Changing an antibody Fv against a DUF2917 family protein

The target is a DUF2917 family protein from Betaproteobacteria, possibly a single domain of it.

Target sequence: MDLRTESAVLELQPGQVIALDDAQGTSVRARCGALWLTEEGQTQDFVLGAGERRVIASRGRTLIQAMQTSWVSIRPTQFA

Starting Fv: VH: QVQLVQSGAEVKKPGSSVKVSCKASGYTFIKSFYNWVRQAPGQGLEWMGRVYLEADYIDYAEKFKKRVTITADKSTSTAYMELSSLRSEDTAVYYCARTERPGIPLEYWGQGTLVTVSS VL: EIVLTQSPDFQSVTPKEKVTITCSANSAVRRIYWYQQKPDQSPKLWVHGTNKLASGVPSRFSGSGSGTDFTLTINSLEAEDAATYYCHHNNVFSSTFGGGTKVEIK

Predicted complex (target, then binder):
């Protein structure tokens, strides 16, 4: 997937998970629904409601889990 | 300051239902998790379920799934937990708990509500 | 389903001595939360994210661990530390407590 020219939009049903490895700097946005984010190396989890985003801060594994039917955008914050 | 004030103690007969309320003050109600946790006399903490109102997210512990209903009234900033088909082993203190920060569970706790199921 | 097993169930400890409480999960978890509860009181969040002390928690407490094995340590027990401590796993669609560890002053 070429993140420079398009955003990936994924539909997740409740409980479905996206796992990202070594994704520091990747932007995750909840287009709708609600997402539970866990980053290896962080001491807390994060909830993204509709329209909210988070830039992944850790190099380890990140889990993005749907709390309800959700549409997720995943893209790098900036081209390196 | 976050304050969670629960309804008063109740005495119930086996087979009946109880509905415990938890009124939140001082903060935005819908962007928080409200958890219900119970504790039988001399026993440990037992998680029952939670709600996140902004997303209409409700999650019940499997043990209670068929008997517990968690609801809320946004206009009064009050969460509710109803437990049906009460048995003597349901005698416990019932707590509501809320997180002050997203992703950090059970940061603020109500004072607890004693429910006694007398045979 | 995640099951948390705390050990020991009960400790009676001389003041100023070290207390070690363990929490073992039946499969790997990302992090553990700890709560302190004194008699007739609501629990209080004590440690979050496995090793971060909640506001107001004395520095003699520390949390550690990863995978399936986690520890809460009191380096030098004070009288006010006598309480029951619970570990807690929390994730989307999964939340559970350990059985608790009661700590008393000998």
């Amino acid at each position: 997937m070429d993140l420079r020219t398009e955003s990936a939009v994924l539909e997740l049903q409740p409980g479905q998970v996206i796992a990202l490895d070594d994704a520091q700097g990747t932007s995750v946005r909840a287009r709708c629904g609600a997402l539970w984010l866990t980053e290896e190396g962080q001491t807390q989890d994060f909830v993204l409601g509709a329209g909210e985003r988070r830039v992944i801060a850790s190099r380890g594994r990140t889990l993005i889990q749907a709390m309800q039917t959700s549409w997720v955008s995943i893209r790098p914050t900036q081209f390196a | 300051q976050v304050q969670l004030v629960q309804s008063g103690a109740e005495v119930k007969k086996p087979g009946s239902s109880v509905k415990v309320s938890c009124k939140a003050s001082g903060y935005t109600f819908i962007k928080s998790f409200y958890n219900w946790v119970r504790q039988a006399p001399g026993q440990g903490l037992e998680w029952m379920g939670r709600v996140y109102l902004e997303a209409d997210y409700i999650d019940y512990a499997e043990k209670f799934k068929k008997r517990v209903t968690i609801t809320a009234d946004k206009s009064t900033s009050t969460a509710y937990m109803e437990l049906s088909s009460l048995r003597s082993e349901d005698t416990a203190v019932y707590y509501c708990a809320r997180t002050e920060r997203p992703g950090i569970p059970l940061e603020y706790w109500g004072q607890g509500t004693l429910v006694t199921v007398s045979s | 389903e995640i099951v948390l097993t705390q050990s020991p169930d009960f400790q009676s400890v001389t003041p100023k001595e070290k207390v070690t409480i363990t929490c073992s999960a039946n499969s790997a978890v990302r992090r553990i939360y700890w709560y302190q509860q004194k008699p007739d009181q609501s629990p209080k969040l004590w440690v979050h994210g496995t090793n971060k002390l909640a506001s107001g928690v004395p520095s003699r407490f520390s949390g550690s661990g990863s995978g399936t094995d986690f520890t809460l340590t009191i380096n030098s027990l004070e009288a006010e530390d006598a309480a029951t401590y619970y570990c807690h796993h929390n994730n989307v669609f999964s939340s559970t407590f350990g059985g608790g560890t009661k700590v008393e002053i000998k």

Every structure and outcome here is a prediction model's view of the interface, not a laboratory measurement.

Round 1 tried H:F33L, which scored far below the reference, the best design so far. (H: and L: mark the antibody's heavy and light chains, each numbered sequentially; target residues have no prefix.) In CDR-H1, H:F33 had rested against W36, V47 and M67, and with leucine the complex could not be placed reliably. This hydrophobic patch probably needed the broad ring.

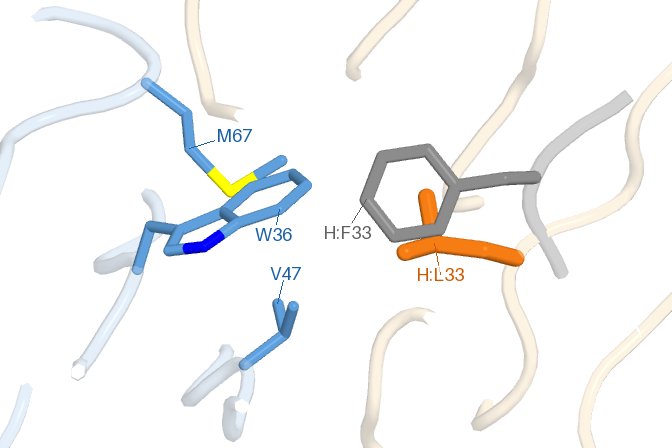
H:F33L near W36, V47 and M67, with the old side chain gray, the new one orange and target residues blue. In every panel, a dashed line is a polar contact in that particular model; the description keeps to bonds found in a majority of the models.

Round 2 combined H:A55K with L:F93K and was predicted to bind more weakly. In CDR-H2, lysine made only glancing contacts, as alanine had. In CDR-L3, position L:93 traded a ring against G15 for a lysine against Q65, while H:F33 lost V47. Neither new charge found a salt bridge, but the two effects could not be separated.

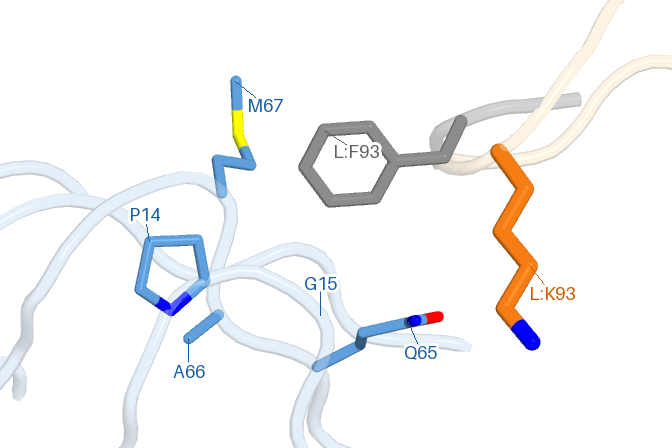
L:F93K with P14, G15, Q65, A66 and M67.

In round 3, H:D56L scored below the reference. This CDR-H2 aspartate had only grazed Q68, and leucine kept no lasting contact, so the interface explained little of the drop.

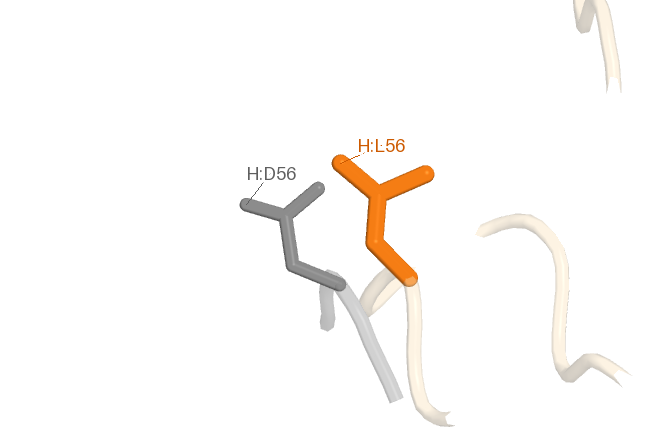
H:D56L, with no target residue close enough to draw.

Round 4 paired H:R50L with H:Y52L and was computed to be strongly unfavorable. In CDR-H2, H:R50 had lain against W36, and H:Y52 against V47 and M67. The variant had no dependable binding mode. Leucines perhaps lacked the reach and flat faces to cover these residues, though either change could have been responsible.

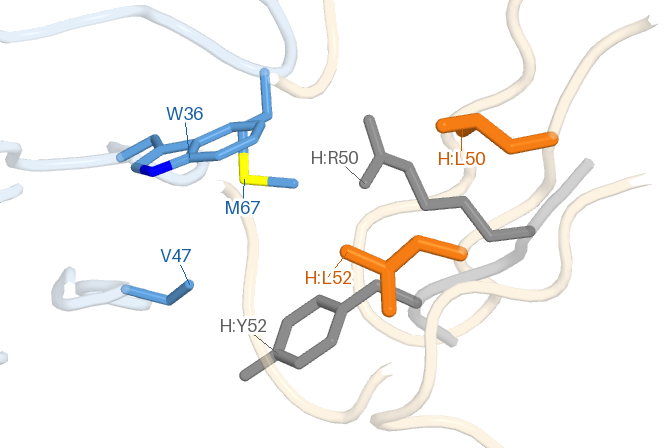
H:R50L and H:Y52L beside W36, V47 and M67.

L:N91S, in round 5, scored about level with the reference and was not kept. Both asparagine and serine merely brushed W36, suggesting that little depended on this CDR-L3 side chain.

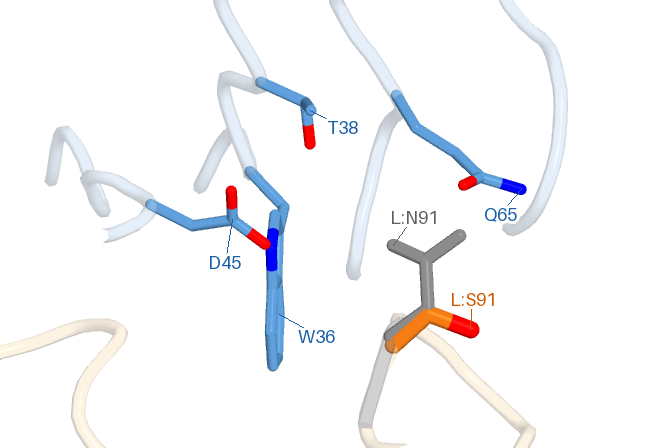
L:N91S with W36, T38, D45 and Q65.

Round 6 brought L:R31D and L:H48I, and predicted binding weakened. In CDR-L1, L:R31 had formed a salt bridge with D45, hydrogen-bonded to the Q42 backbone and leaned on T43 and Q44. Aspartate only skimmed T43, although L:R30 took over the salt bridge and H:R101 reached Q44. Framework position L:48 had no stable contact either way. Reversing the charge beside an acidic loop was the likelier cause, but was not tested alone.

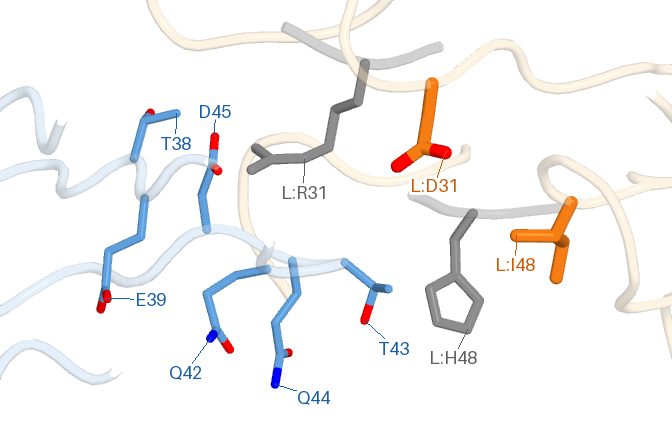
L:R31D and L:H48I, with T38, E39 and the stretch from Q42 to D45.

In round 7, H:A55G with L:V92T was computed to be unfavorable. H:A55 had lightly touched A34 and Q68, while L:V92 in CDR-L3 had sat against W36 and Q65. Glycine loosens a backbone and threonine adds polarity, but the placement became too uncertain to show which mattered.

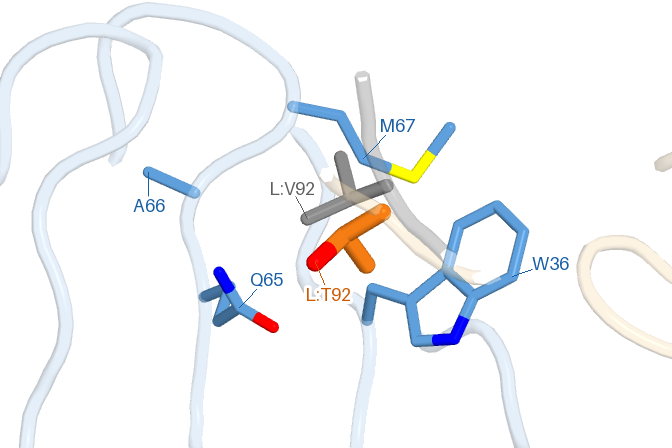
L:V92T, overlaid on the earlier pose, with W36, Q65, A66 and M67.

Round 8 tested H:Y52F, which left predicted binding essentially unchanged and was not adopted. The ring kept V47 but lost M67. Meanwhile the H:A55 backbone hydrogen-bonded to Q68, and H:R101 engaged E52 and the V47 backbone. The hydroxyl seemed dispensable, or its loss was offset.

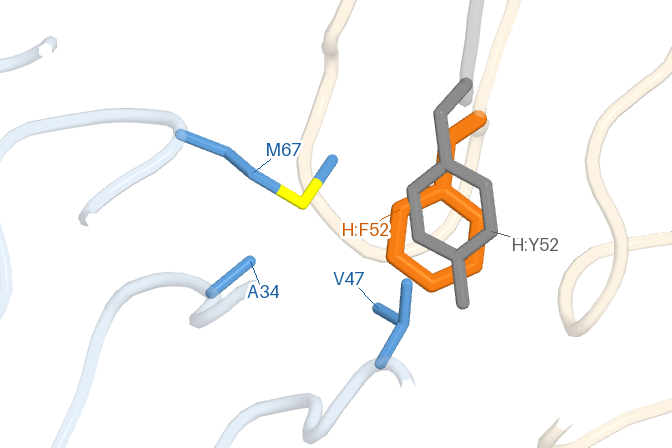
H:Y52F beside A34, V47 and M67.

H:A55L and L:R30S together scored below the reference in round 9. Leucine touched A34 and Q68 as faintly as alanine. In CDR-L1, L:R30 had stretched across T38 and L63, whereas serine hardly reached T38. That lost coverage plausibly contributed, though a cost from leucine could not be excluded.

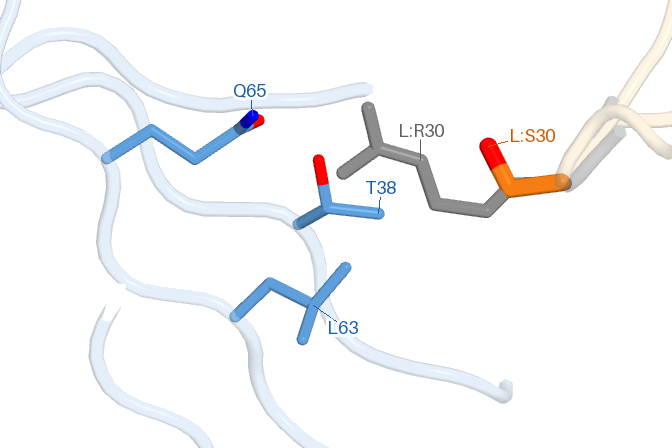
L:R30S with T38, L63 and Q65.

Round 10 made L:R30Y, which was computed to be roughly neutral, so the reference stayed. Tyrosine retained T38 and added E39 and E40 but gave up L63, apparently an even trade. The position did not seem to need a positive charge.

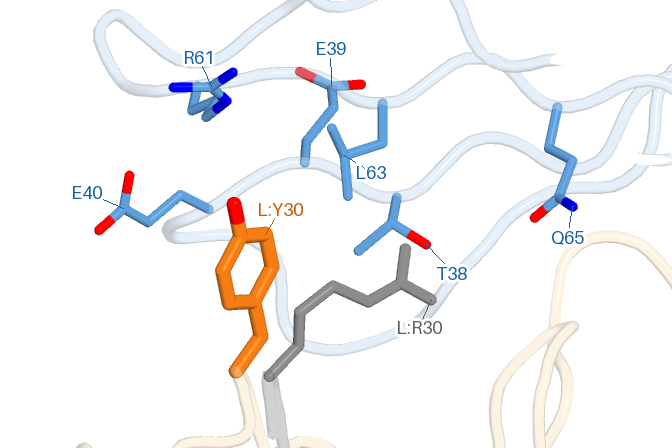
L:R30Y among T38, E39, E40, R61, L63 and Q65.

Round 11 joined H:Y52I to L:R30W and was predicted to bind more weakly, with no trustworthy arrangement of the complex. Isoleucine removed the ring that had covered V47 and M67, and tryptophan put a bulky group where arginine had met T38 and L63. Either might have disturbed the fit.

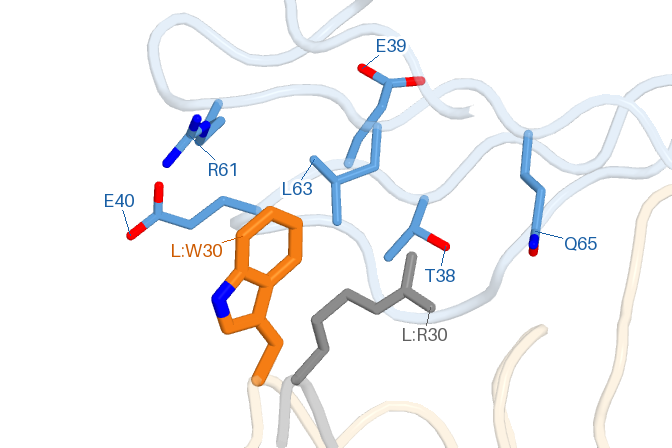
L:R30W with T38, E39, E40, R61, L63 and Q65.

In round 12, H:F33R scored far below the reference, and the binding mode was again unresolved. Arginine offered a charge to the nonpolar W36, V47 and M67. Since hydrophobic leucine had also fared badly, the site appeared to favor an aromatic shape specifically.

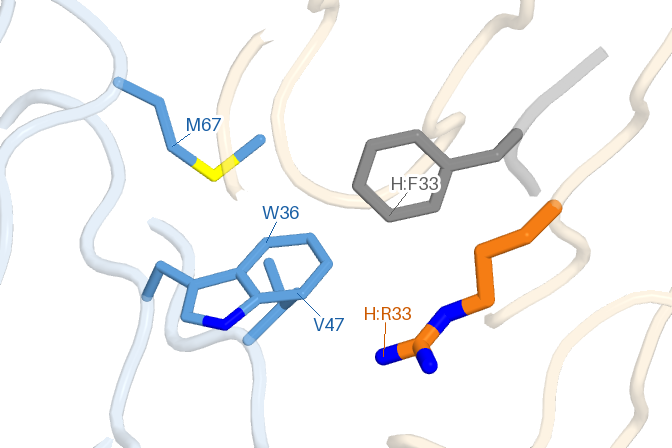
H:F33R beside W36, V47 and M67.

H:R50I was computed to be unfavorable in round 13. Arginine had contacted W36, while isoleucine made no persistent contact. Arginine's long chain and flat, charged tip suit a tryptophan ring, which the shorter, branched residue presumably could not reach.

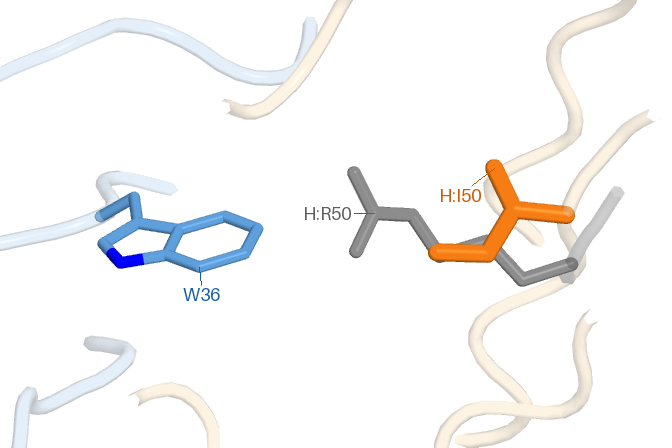
H:R50I next to W36.

Round 14 tried H:A55G alone, and it scored far below the reference, without a well-defined complex. Alanine's faint contacts with A34 and Q68 hardly explained so large a fall; glycine may have made CDR-H2 too flexible. This change could therefore have accounted for round 7 without L:V92T.

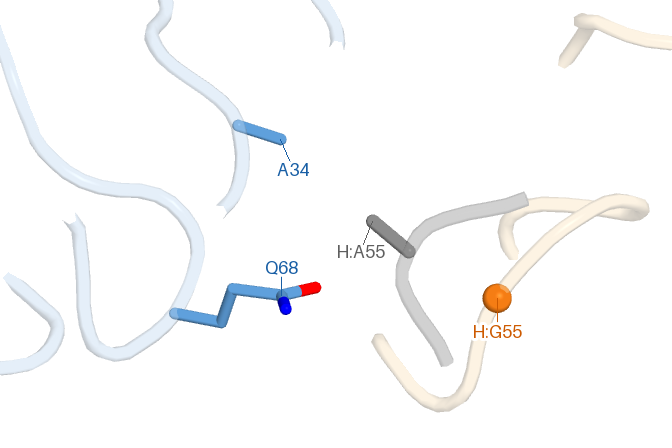
H:A55G, overlaid on the earlier pose, with A34 and Q68.

Round 15 combined L:R30F with L:V92P, scored above the reference and replaced it. Phenylalanine kept T38 and L63 while adding E39, E40 and R61. Proline kept W36 and Q65 and added T38 and L63. Elsewhere, H:Y57 gained G15 and a hydrogen bond to Q65, and L:R31 bonded to T38, although H:F33 lost V47. The two rings seemed to cover the T38 and L63 surface more fully, and proline may have stiffened CDR-L3, but this round could not divide the credit.

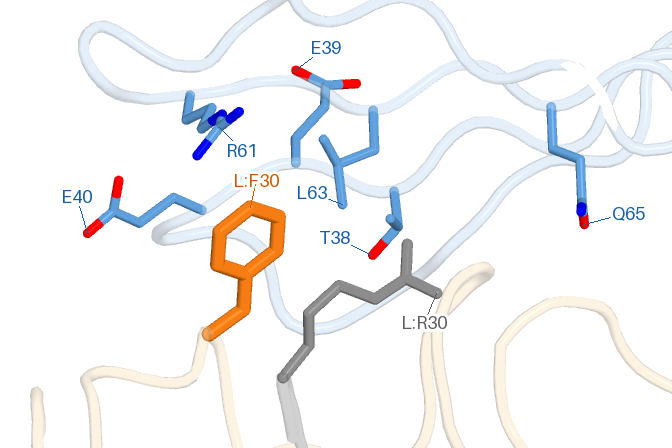
L:R30F among T38, E39, E40, R61, L63 and Q65.

Round 16 added H:G103D, which was predicted to bind much more tightly and became the reference. Glycine in CDR-H3 had scarcely met D45. Aspartate settled against Q44 and D45 and hydrogen-bonded to the D45 backbone. Neighboring H:P102 now met W36 and D45, and H:F33 recovered V47. An acid beside an acid might be expected to repel, but the bond was to the backbone, and it probably helped seat the whole loop.

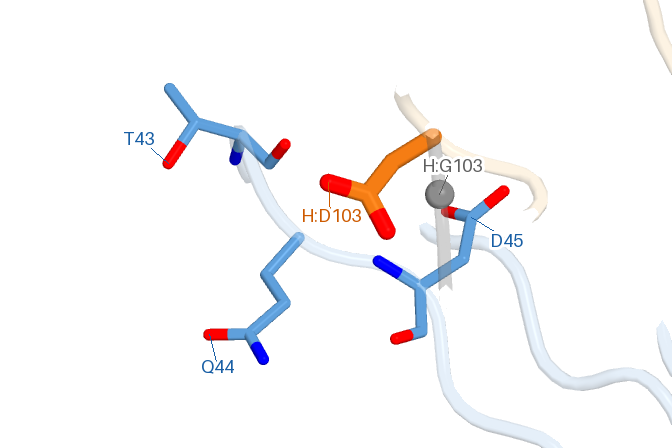
H:G103D with T43, Q44 and D45.

In round 17, the reversion L:F30R scored below the reference and was dropped. Arginine kept T38, bonded to the E39 backbone and formed a salt bridge with D45, but lost E40, R61 and L63. The binder shifted: H:R50 left W36, H:A55 left Q68 and H:Y57 left P14, while H:K31 paired with E52 and H:E54 came near that same acid. Phenylalanine thus mattered in this background, its broad packing apparently worth more than the new salt bridges.

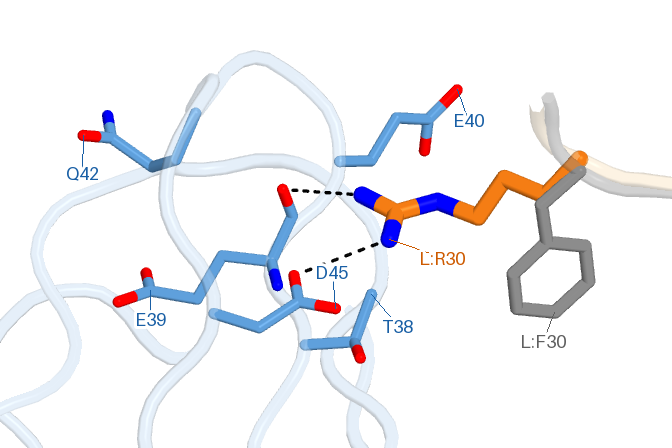
L:F30R with T38, E39, E40, Q42 and D45, the old binder overlaid on the new pose.

The best design overall came from round 16 and carried L:R30F, L:V92P and H:G103D. It scored far above the starting Fv, with a confidently predicted interface.

Final Fv: VH: QVQLVQSGAEVKKPGSSVKVSCKASGYTFIKSFYNWVRQAPGQGLEWMGRVYLEADYIDYAEKFKKRVTITADKSTSTAYMELSSLRSEDTAVYYCARTERPDIPLEYWGQGTLVTVSS VL: EIVLTQSPDFQSVTPKEKVTITCSANSAVFRIYWYQQKPDQSPKLWVHGTNKLASGVPSRFSGSGSGTDFTLTINSLEAEDAATYYCHHNNPFSSTFGGGTKVEIK

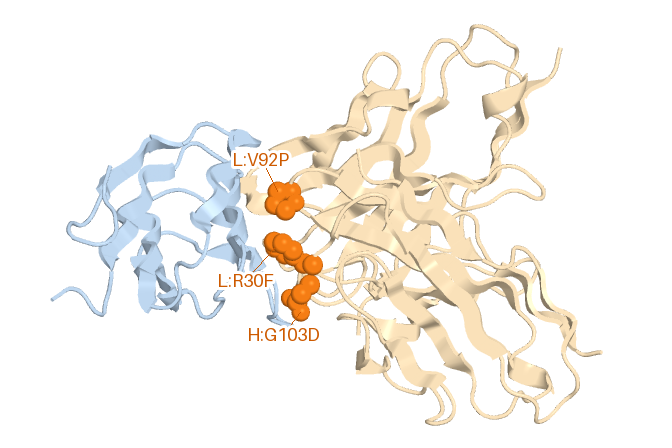
The whole final complex, with the target pale blue, the binder pale orange and side chains that differ from the start as orange spheres.

Against this target, the predictions favored broad packing on the strand residues. V47 and M67 called for aromatics, with phenylalanine at H:33 and tyrosine or phenylalanine at H:52. W36 was best met by arginine at H:50, supported by prolines at H:102 and L:92, while H:Y57 covered P14, G15 and M67 and bonded to Q65. The surface around T38, R61 and L63 suited phenylalanine at L:30 alongside L:P92, with L:F93 on V17 and L63. The acidic loop ending at D45 suited polar partners: arginine at L:31 for a salt bridge and backbone bonds, and aspartate at H:103 for the D45 backbone.

The predictions disfavored leucine or arginine at H:33, isoleucine at H:50, glycine at H:55, leucine at H:56 and a return to arginine at L:30. Less certainly, since these came only in pairs, they argued against an acid at L:31, removing the ring at H:52 or L:93, and serine or tryptophan at L:30.